# Side-chain swaps in a nanobody directed at a cupredoxin domain

The binder covers a surface of β-strands, adjoining loops and a short helical turn on a cupredoxin domain-containing protein from an unclassified Roseateles bacterium. Acidic and basic side chains lie among aromatic and aliphatic ones there. The binder is a 121-residue nanobody (VHH) with three complementarity-determining regions, CDR1 to CDR3.

Target sequence: MTMMMKRRTVLPLVAGLLAAGLTRAQPAPRVIEITAQRFRFTPRVIPLKAGEHVLLKITALDFPHGFFVPDFDKRVDLVPGRAVEFALTAPGPGKLHFLCDNFCGEGHEGMDGYFEVAKA

Starting binder sequence: QVQLVESGGGLVQAGGSLRLSCAASGFLSSKRVMYWYRQAPGKEREWVAAIFGSRSHTRYADSVKGRFTISRDNAKNTVYLQMNSLKPEDTAVYYCNVKVYGRDSDAQSYWGQGTQVTVSA

Computed backbone of the complex, before any changes:
Amino acid sequence: MTMMMKRRTVLPLVAGLLAAGLTRAQPAPRVIEITAQRFRFTPRVIPLKAGEHVLLKITALDFPHGFFVPDFDKRVDLVPGRAVEFALTAPGPGKLHFLCDNFCGEGHEGMDGYFEVAKA
Amino acid sequence: QVQLVESGGGLVQAGGSLRLSCAASGFLSSKRVMYWYRQAPGKEREWVAAIFGSRSHTRYADSVKGRFTISRDNAKNTVYLQMNSLKPEDTAVYYCNVKVYGRDSDAQSYWGQGTQVTVSA
Repeated sequence: MTMMMKRRTVLPLVAGLLAAGLTRAQPAPRVIEITAQRFRFTPRVIPLKAGEHVLLKITALDFPHGFFVPDFDKRVDLVPGRAVEFALTAPGPGKLHFLCDNFCGEGHEGMDGYFEVAKA
Repeated sequence: QVQLVESGGGLVQAGGSLRLSCAASGFLSSKRVMYWYRQAPGKEREWVAAIFGSRSHTRYADSVKGRFTISRDNAKNTVYLQMNSLKPEDTAVYYCNVKVYGRDSDAQSYWGQGTQVTVSA
């Protein structure tokens, strides 16, 4: 009469938390396309929400321009034939002005626009 | 009240130099885009130079590049145009201009009354 002792095999469950979830994907910024030509930016008024991350893609259609955001003291040159990238994070509510800083003729004085920043 | 007052114009011989001043009041010129424009008789007003940003970025019309220098003295709230190697074609009334912008308002442009520069051959 052989007593069979059933050996309970307890596998050590190493609960390996996969560390793969520690890197949080940053959301892709909203892409906003802007064109520049004498003597306007299109669109001229761009709605944003405070704290929003955006990537501007700015294309000059006619000749070299500039894109200057005075509140950030930040600018880029715009050259015809390719989009130029400009990253920004919307500040608090209000107008965030931008303007052409590379003279383009008689209407240059009015070549500006703004982001209308709303509450988040 | 935004006010711009130009001075330093006059009569000068070709090859000579002048320094124009634009005294600003009612705003800080260091925090704005400041321009020089000029208008010759019978011609449309043309842009000459700009100064802007905390690092004093400057821009020039091709016709004056290398001869004219825009600068500012923040303690005096004054913008300058140093004009060297003057030519008869530089004869014009020179205007100072500011673009004022803020978080609560549209951008606005203001003009001074101008100062005459005459360059004789």

Residues are numbered sequentially along each chain, without an antibody numbering scheme. All structures and binding changes are computed, and none has been checked by measurement. Each mutant is built from, and compared with, the best design so far, called the working design.

## 1. Ser54Ile and Arg103Lys

Looking at Ser54Ile with Arg103Lys, the predicted binding verdict is strongly unfavorable. The mutant cannot be placed reliably on the target. In the starting binder, CDR2 Ser54 hydrogen-bonds to target Asp73, while CDR3 Arg103 forms a salt bridge with target Asp71 and hydrogen-bonds to the backbone of Gly92, Pro93 and Lys95. Isoleucine lacks a hydroxyl, and lysine probably cannot reproduce the reach of arginine's branched donor group.

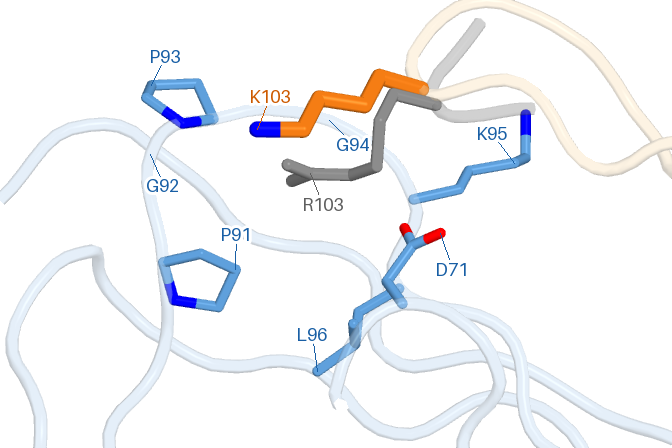
Arg103Lys near target Asp71 and Pro91 to Leu96, with the old side chain gray, the new one orange and target residues blue. Each close-up shows one of several predicted models, with close polar atoms joined by dashes; the text counts only contacts that most of the models share.

## 2. Arg59Tyr, Lys99Tyr, Tyr101Trp and Asp106Ser

In terms of binding the target, Arg59Tyr, Lys99Tyr, Tyr101Trp and Asp106Ser presumably make the binder far inferior to the working design. No dependable complex emerges. The swaps remove the CDR3 charges that pair Lys99 with target Asp112 and Asp106 with target Lys95, and enlarge the ring resting against target Pro70 and His97. These changes may outweigh any relief from removing CDR2 Arg59, whose charge lies near target Arg75.

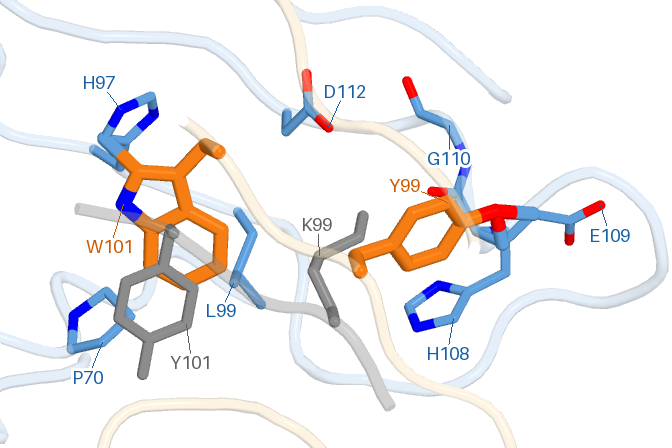
Lys99Tyr and Tyr101Trp beside target Pro70, His97, Glu109 and Asp112.

## 3. Arg103Asn and Ser109Gly

Under Arg103Asn and Ser109Gly, the predicted affinity moves sharply downward. The binder's position becomes uncertain. CDR3 Ser109 has no lasting target contact, so suspicion falls on asparagine, which is neutral and probably too short to link target Asp71 with the backbone around Gly92.

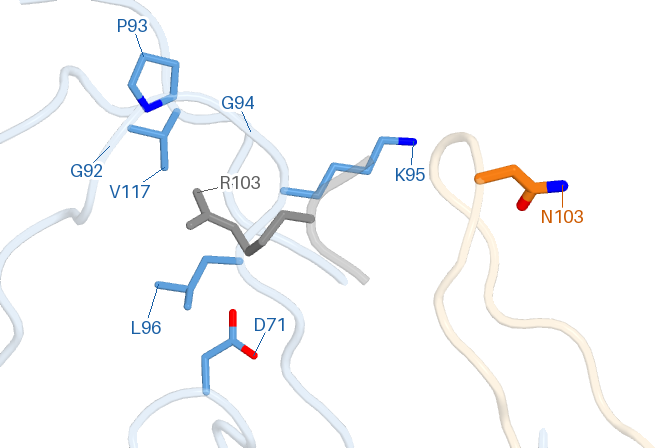
Arg103Asn, laid onto the earlier design's pose, near target Asp71 and Gly92 to Leu96.

## 4. Lys31Thr, Ser54Lys, Lys99Arg and Tyr101Phe

Should the binder carry Lys31Thr, Ser54Lys, Lys99Arg and Tyr101Phe, its affinity is expected to rise. In CDR1, Thr31 meets target Pro70 and hydrogen-bonds to Asp71, where lysine had no consistent partner. Binder Phe101 extends the ring's contacts to target Leu99 and Asp112. Arg99 retains the bonds to target Asp112 and the Glu109 backbone, while Lys54 keeps only its backbone bond to target Asp73.

Binder Tyr35, Ala50 and Phe52 also close around target Phe103, although contacts from Val33 to target Phe68 and Phe52 to target Arg75 lapse. Credit cannot be divided, and all four swaps enter the working design.

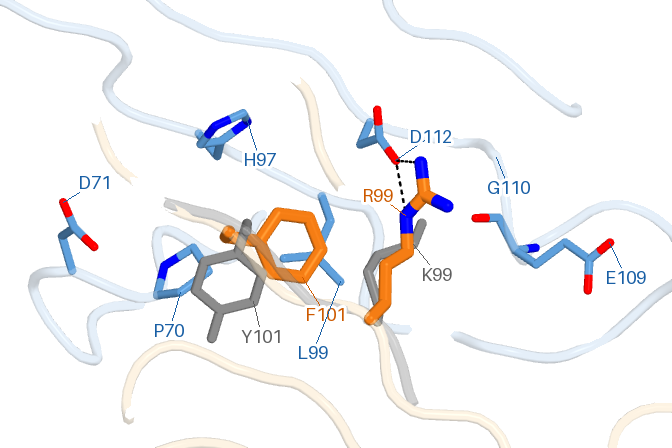
Tyr101Phe and Lys99Arg beside target Pro70, His97, Leu99, Glu109 and Asp112.

## 5. Tyr35His, Lys54Arg, Ser105Thr and Asp106Ser

For this binder, Tyr35His, Lys54Arg, Ser105Thr and Asp106Ser are predicted to hinder binding severely. The mutant has no trustworthy placement. Serine cannot replace the salt bridge to target Lys95, and histidine puts a more polar ring near target Phe103. Binder residues 54 and 105 bond through their backbones, so the effect of their new side chains is unclear.

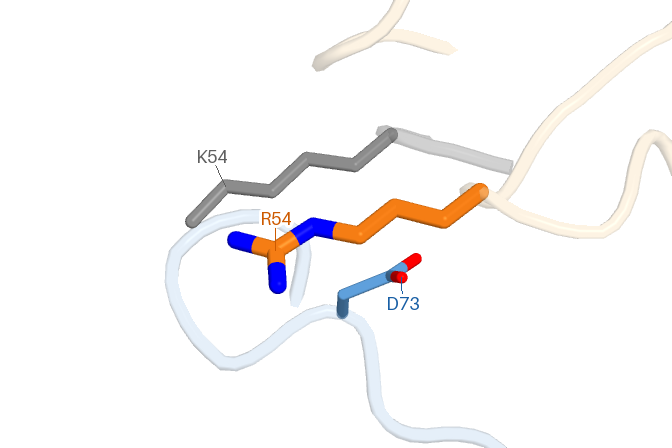
Lys54Arg beside target Asp73.

## 6. Lys54Ser, Arg99Lys, Phe101Tyr and Asp104Glu

Looking at Lys54Ser, Arg99Lys, Phe101Tyr and Asp104Glu, the predicted verdict is neutral. Binder Ser54 regains its side-chain bond to target Asp73, and His57 meets target Phe68. Conversely, residues 99 and 101 lose target Asp112, and the contacts around target Phe103 thin out. CDR3 residue 104 stays unengaged.

Three earlier swaps are reversed without evident cost, which hints that the retained Thr31 matters, although Asp104Glu confounds the comparison. The working design is unchanged.

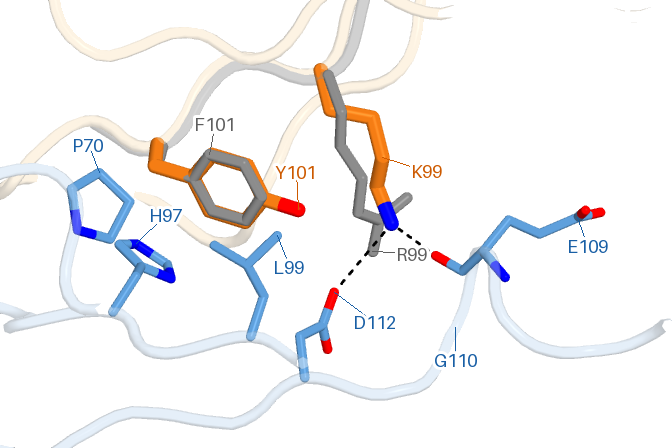
Phe101Tyr and Arg99Lys beside target Pro70, His97, Leu99, Glu109 and Asp112.

## 7. Arg59Trp and Arg103Glu

In terms of binding, Arg59Trp and Arg103Glu presumably leave the binder far inferior to the working design. No convincing arrangement is found. Binder Arg59 by now forms a salt bridge with target Asp101, which tryptophan cannot do. Glutamate at 103 probably faces repulsion from target Asp71 and cannot donate hydrogen bonds to the nearby carbonyls.

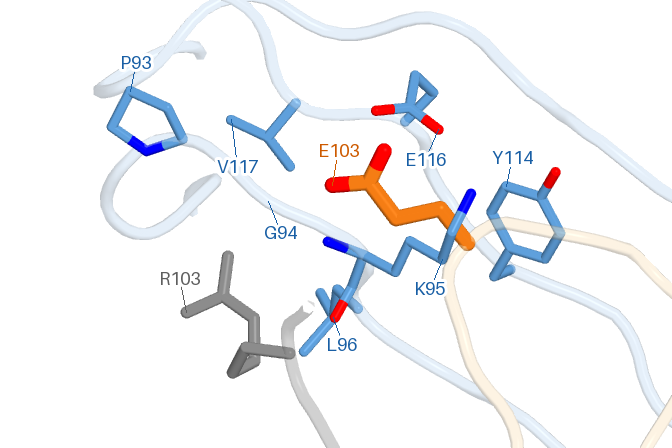
Arg103Glu, laid onto the earlier design's pose, near target Pro93 to Leu96, Tyr114 and Glu116.

## 8. Thr31Asn, Arg99Gly, Phe101Lys and Asp106Tyr

Under Thr31Asn, Arg99Gly, Phe101Lys and Asp106Tyr, the computed affinity drops steeply. The complex is poorly defined. The binder gives up its charged partners for target Asp112 and Lys95, changes its CDR1 contact with target Pro70 and Asp71, and puts a charge where a ring covered target Pro70 and Leu99. Any of these could contribute.

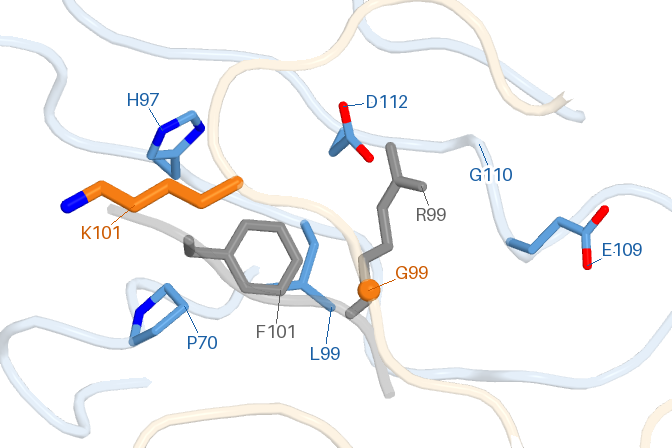
Phe101Lys and Arg99Gly, laid onto the earlier design's pose, near target Pro70, Leu99, Glu109 and Asp112.

## 9. Val33Ala, Tyr35Met, Phe101His and Ser105Gly

Should the binder carry Val33Ala, Tyr35Met, Phe101His and Ser105Gly, its affinity is expected to fall a long way. Its orientation is unresolved. The CDR1 swaps trim side chains near target Phe103, and histidine offers target Pro70 and Leu99 a less hydrophobic ring. Glycine may also loosen the CDR3 backbone that bonds to target His97.

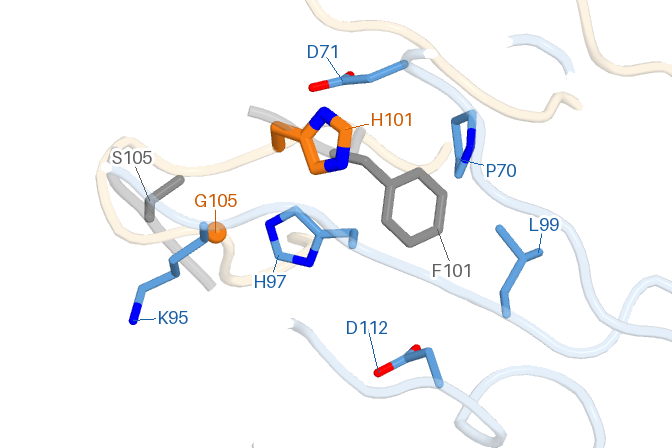
Phe101His and Ser105Gly, laid onto the earlier design's pose, near target Pro70, His97 and Leu99.

## 10. Thr31Arg, Ala50Lys, His57Asn and Ala107Tyr

For this binder, Thr31Arg, Ala50Lys, His57Asn and Ala107Tyr greatly hinder predicted binding. No credible binding mode remains. Binder Thr31 and Ala50 sit against target Pro70 and Phe103, where long charged replacements may not fit. Binder His57 only grazes target Asp73, as Ala107 does target His97 and Asp112, so their roles are harder to judge.

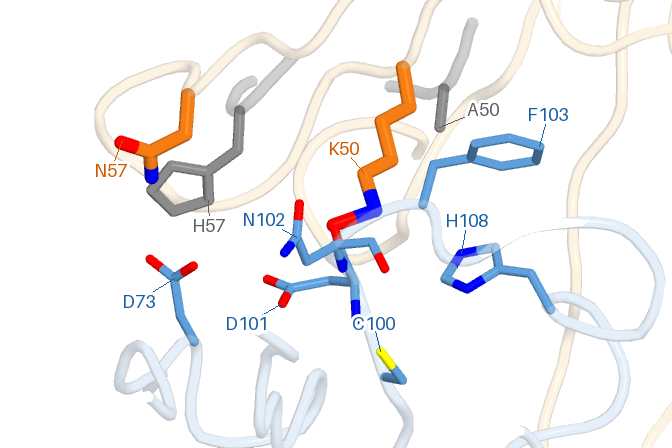
Ala50Lys and His57Asn near target Asp73, Asp101 and Phe103.

## 11. Gly53Ala and Arg103Ala

Looking at Gly53Ala with Arg103Ala, the computed verdict is very unfavorable. The mutant again lacks a reliable placement. CDR2 Gly53 only brushes target Phe68 and Asp73, whereas truncating Arg103 removes the group that binds target Asp71 and the neighboring backbone. Lysine, asparagine, glutamate and alanine at 103 all accompany large losses, implicating the arginine even though it never changes alone.

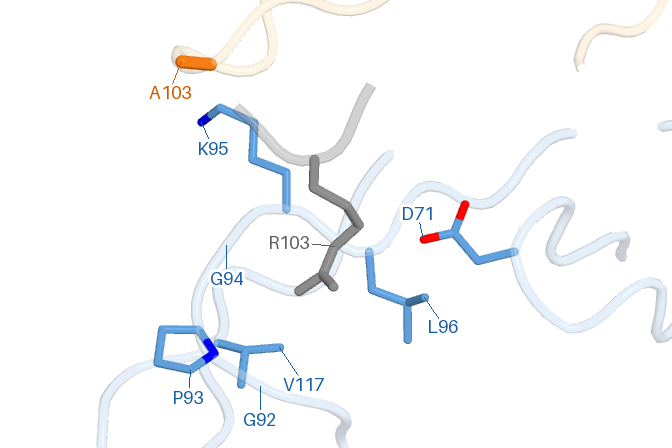
Arg103Ala, laid onto the earlier design's pose, near target Asp71 and Gly92 to Leu96.

## 12. Tyr35Ser and Gly102Thr

In terms of binding, Tyr35Ser and Gly102Thr presumably make the binder superior to the working design. The contacts do not explain this: binder Ser35 has only a marginal contact with target Phe103, and Thr102 keeps glycine's backbone bond to target His97. Threonine may stiffen CDR3, or serine may relieve crowding. Both swaps are carried forward.

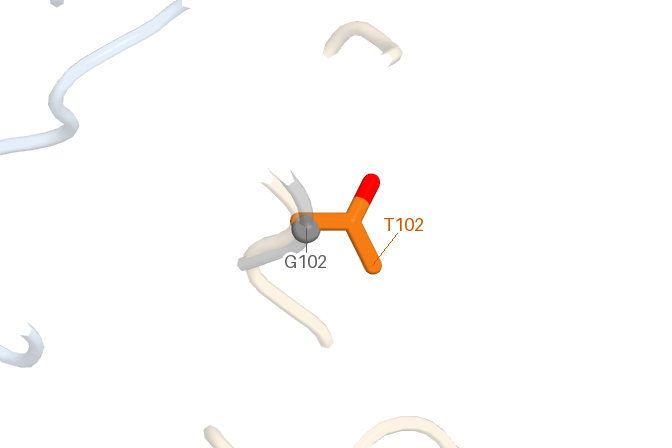
Gly102Thr, with no target residue close enough to be drawn.

## 13. Val33Leu, Phe101Met, Ser105Tyr and Asp106Pro

Under Val33Leu, Phe101Met, Ser105Tyr and Asp106Pro, the predicted affinity moves downward. Binder Leu33, Met101 and Tyr105 preserve their predecessors' contacts. Pro106 lies against target Lys95 and Tyr114 but forfeits the salt bridge, and binder Lys54 and Arg55 lose hydrogen bonds to target Asp73. The added contacts, including binder His57 with target Phe68, apparently do not compensate.

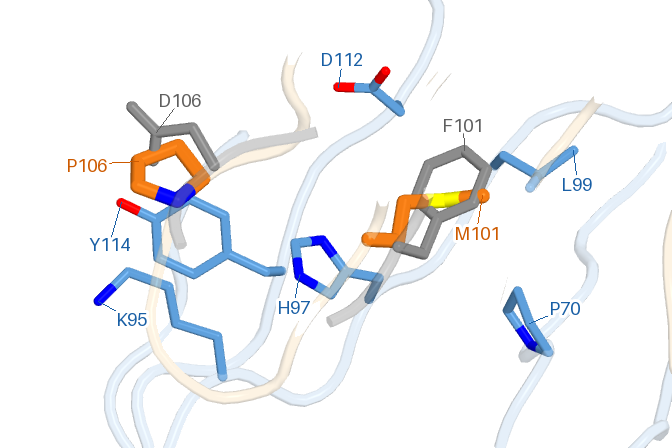
Phe101Met and Asp106Pro near target Pro70, Lys95, His97, Leu99 and Tyr114.

## 14. Ser35Tyr and Ala107Pro

Should the binder carry Ser35Tyr and Ala107Pro, its affinity is expected to fall markedly. Pro107 presses against target His97, while the restored Tyr35 only skims target Leu99 and His108. Binder Ala50 and Phe52 leave target Phe103, and Arg59 loses its salt bridge to target Asp101. Since an earlier working design accommodates Tyr35, proline or the combination may be displacing CDR2.

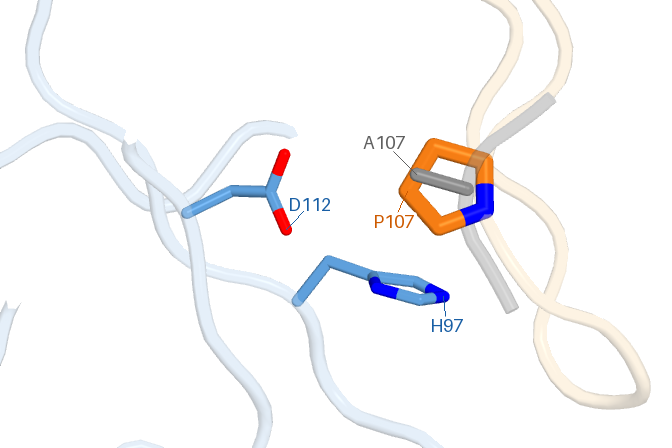
Ala107Pro beside target His97 and Asp112.

## 15. Arg99Met and Phe101Trp

For this binder, Arg99Met and Phe101Trp are predicted to hinder binding substantially. Met99 touches target Asp112 but forms neither the salt bridge nor the hydrogen bond to the target's Glu109 backbone. Trp101 gains no new partner. Binder Asp106 also loses its pairing with target Lys95, and CDR2 loses bonds to target Asp73, suggesting a wider shift.

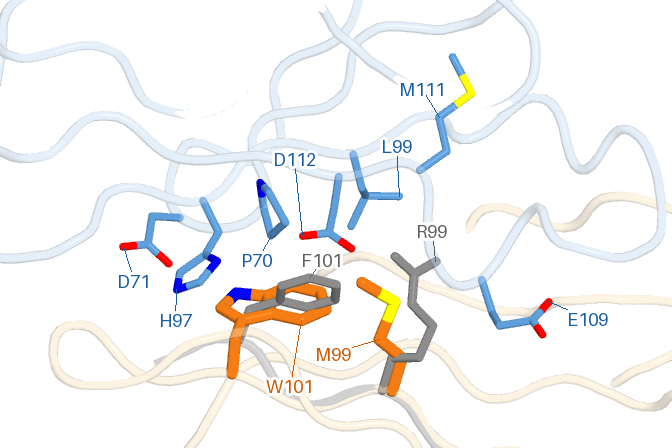
Arg99Met and Phe101Trp near target Pro70, His97, Leu99, Glu109 and Asp112.

## 16. Arg55Gly and Gln108Leu

Looking at Arg55Gly with Gln108Leu, the predicted verdict is unfavorable. Glycine gives up the CDR2 arginine's salt bridge and hydrogen bonds to target Asp73, the likelier cause because CDR3 residue 108 stays clear of the target. Binder His57 gains target Phe68, Arg75 and Asp101, but Lys54 releases target Asp73, and Ala50 and Phe52 release target Phe103.

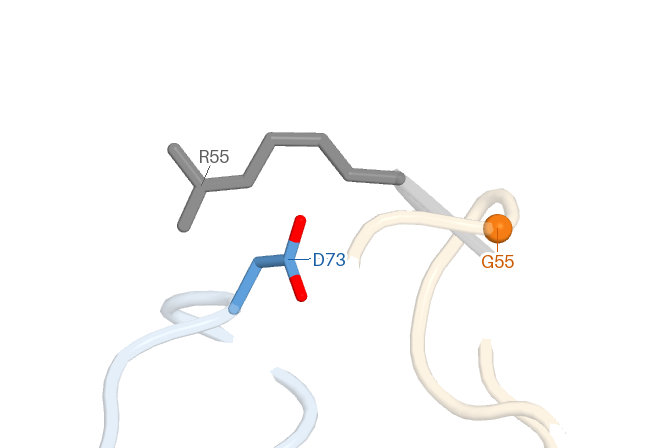
Arg55Gly beside target Asp73.

## 17. Gly53Thr and Arg55Ser

In terms of binding, Gly53Thr and Arg55Ser presumably make the binder far inferior to the working design. Ser55 hydrogen-bonds to target Asp73 but cannot pair with its charge. Thr53 makes no lasting contact and may distort CDR2. Binder Lys54, Ala50 and Phe52 suffer the same losses as in the previous mutant, despite a regained bond from Thr31 to target Asp71.

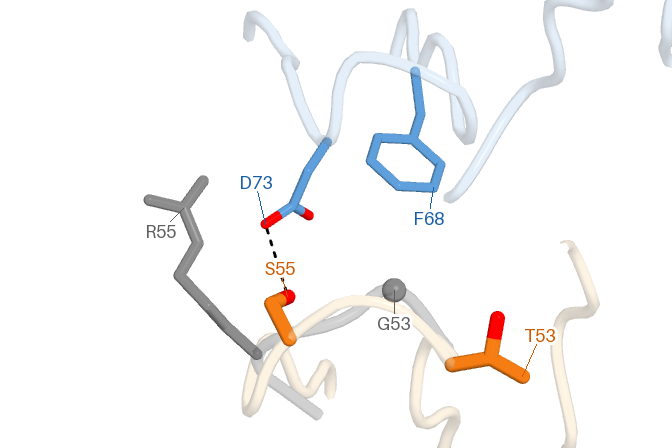
Arg55Ser and Gly53Thr near target Phe68 and Asp73.

## 18. Thr31Val and Arg59Tyr

Under Thr31Val and Arg59Tyr, the computed affinity declines. Val31 keeps the contact with target Pro70. Tyr59 replaces the like-charge approach to target Arg75 with a hydrogen bond, yet loses the salt bridge and backbone bond to target Asp101 and the contact with target Phe103. Arginine's attractions plausibly outweigh its repulsion.

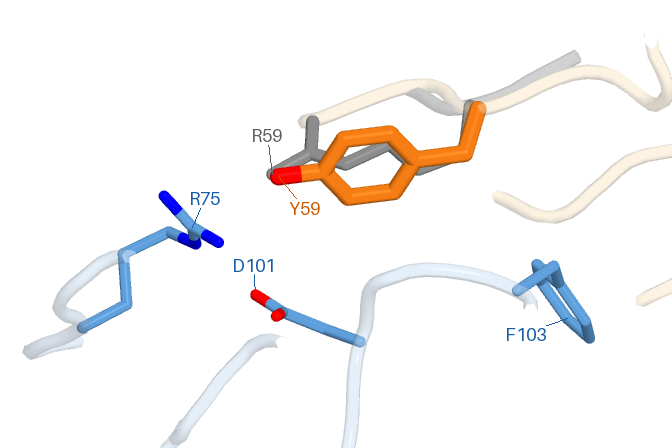
Arg59Tyr beside target Arg75, Asp101 and Phe103.

## What the target wants from a binder

Mutant 12 is the best design overall. It carries Lys31Thr, Tyr35Ser, Ser54Lys, Lys99Arg, Tyr101Phe and Gly102Thr, forms a confidently modelled interface and is predicted to bind far better than the start.

Final binder sequence: QVQLVESGGGLVQAGGSLRLSCAASGFLSSTRVMSWYRQAPGKEREWVAAIFGKRSHTRYADSVKGRFTISRDNAKNTVYLQMNSLKPEDTAVYYCNVRVFTRDSDAQSYWGQGTQVTVSA

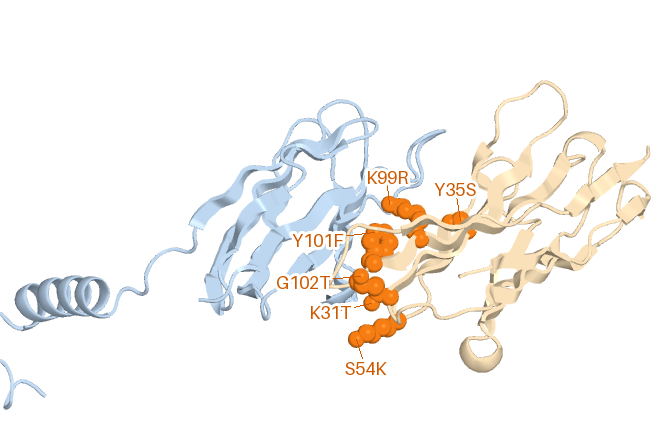
The final complex, with the target pale blue, the binder pale orange and side chains that differ from the start as orange spheres.

Because every mutant combines swaps, preferences at single positions are inferences. In CDR3, the predictions favor arginine at 103 for target Asp71 and the backbone from Gly92 to Lys95, arginine or lysine at 99 for target Glu109 and Asp112, and aspartate at 106 for target Lys95. They favor phenylalanine or tyrosine at 101 over target Pro70, His97 and Leu99, with the backbones of binder residues 102 and 105 bonded to target His97.

Elsewhere, they favor arginine at 55 for target Asp73, arginine at 59 for target Asp101, and threonine at 31 against target Pro70. Target Phe103 is best served by a nonpolar surround of binder Val33, Trp47, Ala50 and Phe52. Ser35 and Thr102 are favored as a pair.

The predictions discourage neutralizing or reversing the paired charges, and placing tryptophan or a charge at binder position 101. They also discourage swaps that draw CDR2 away from target Asp73 and Phe103, even when new contacts appear elsewhere.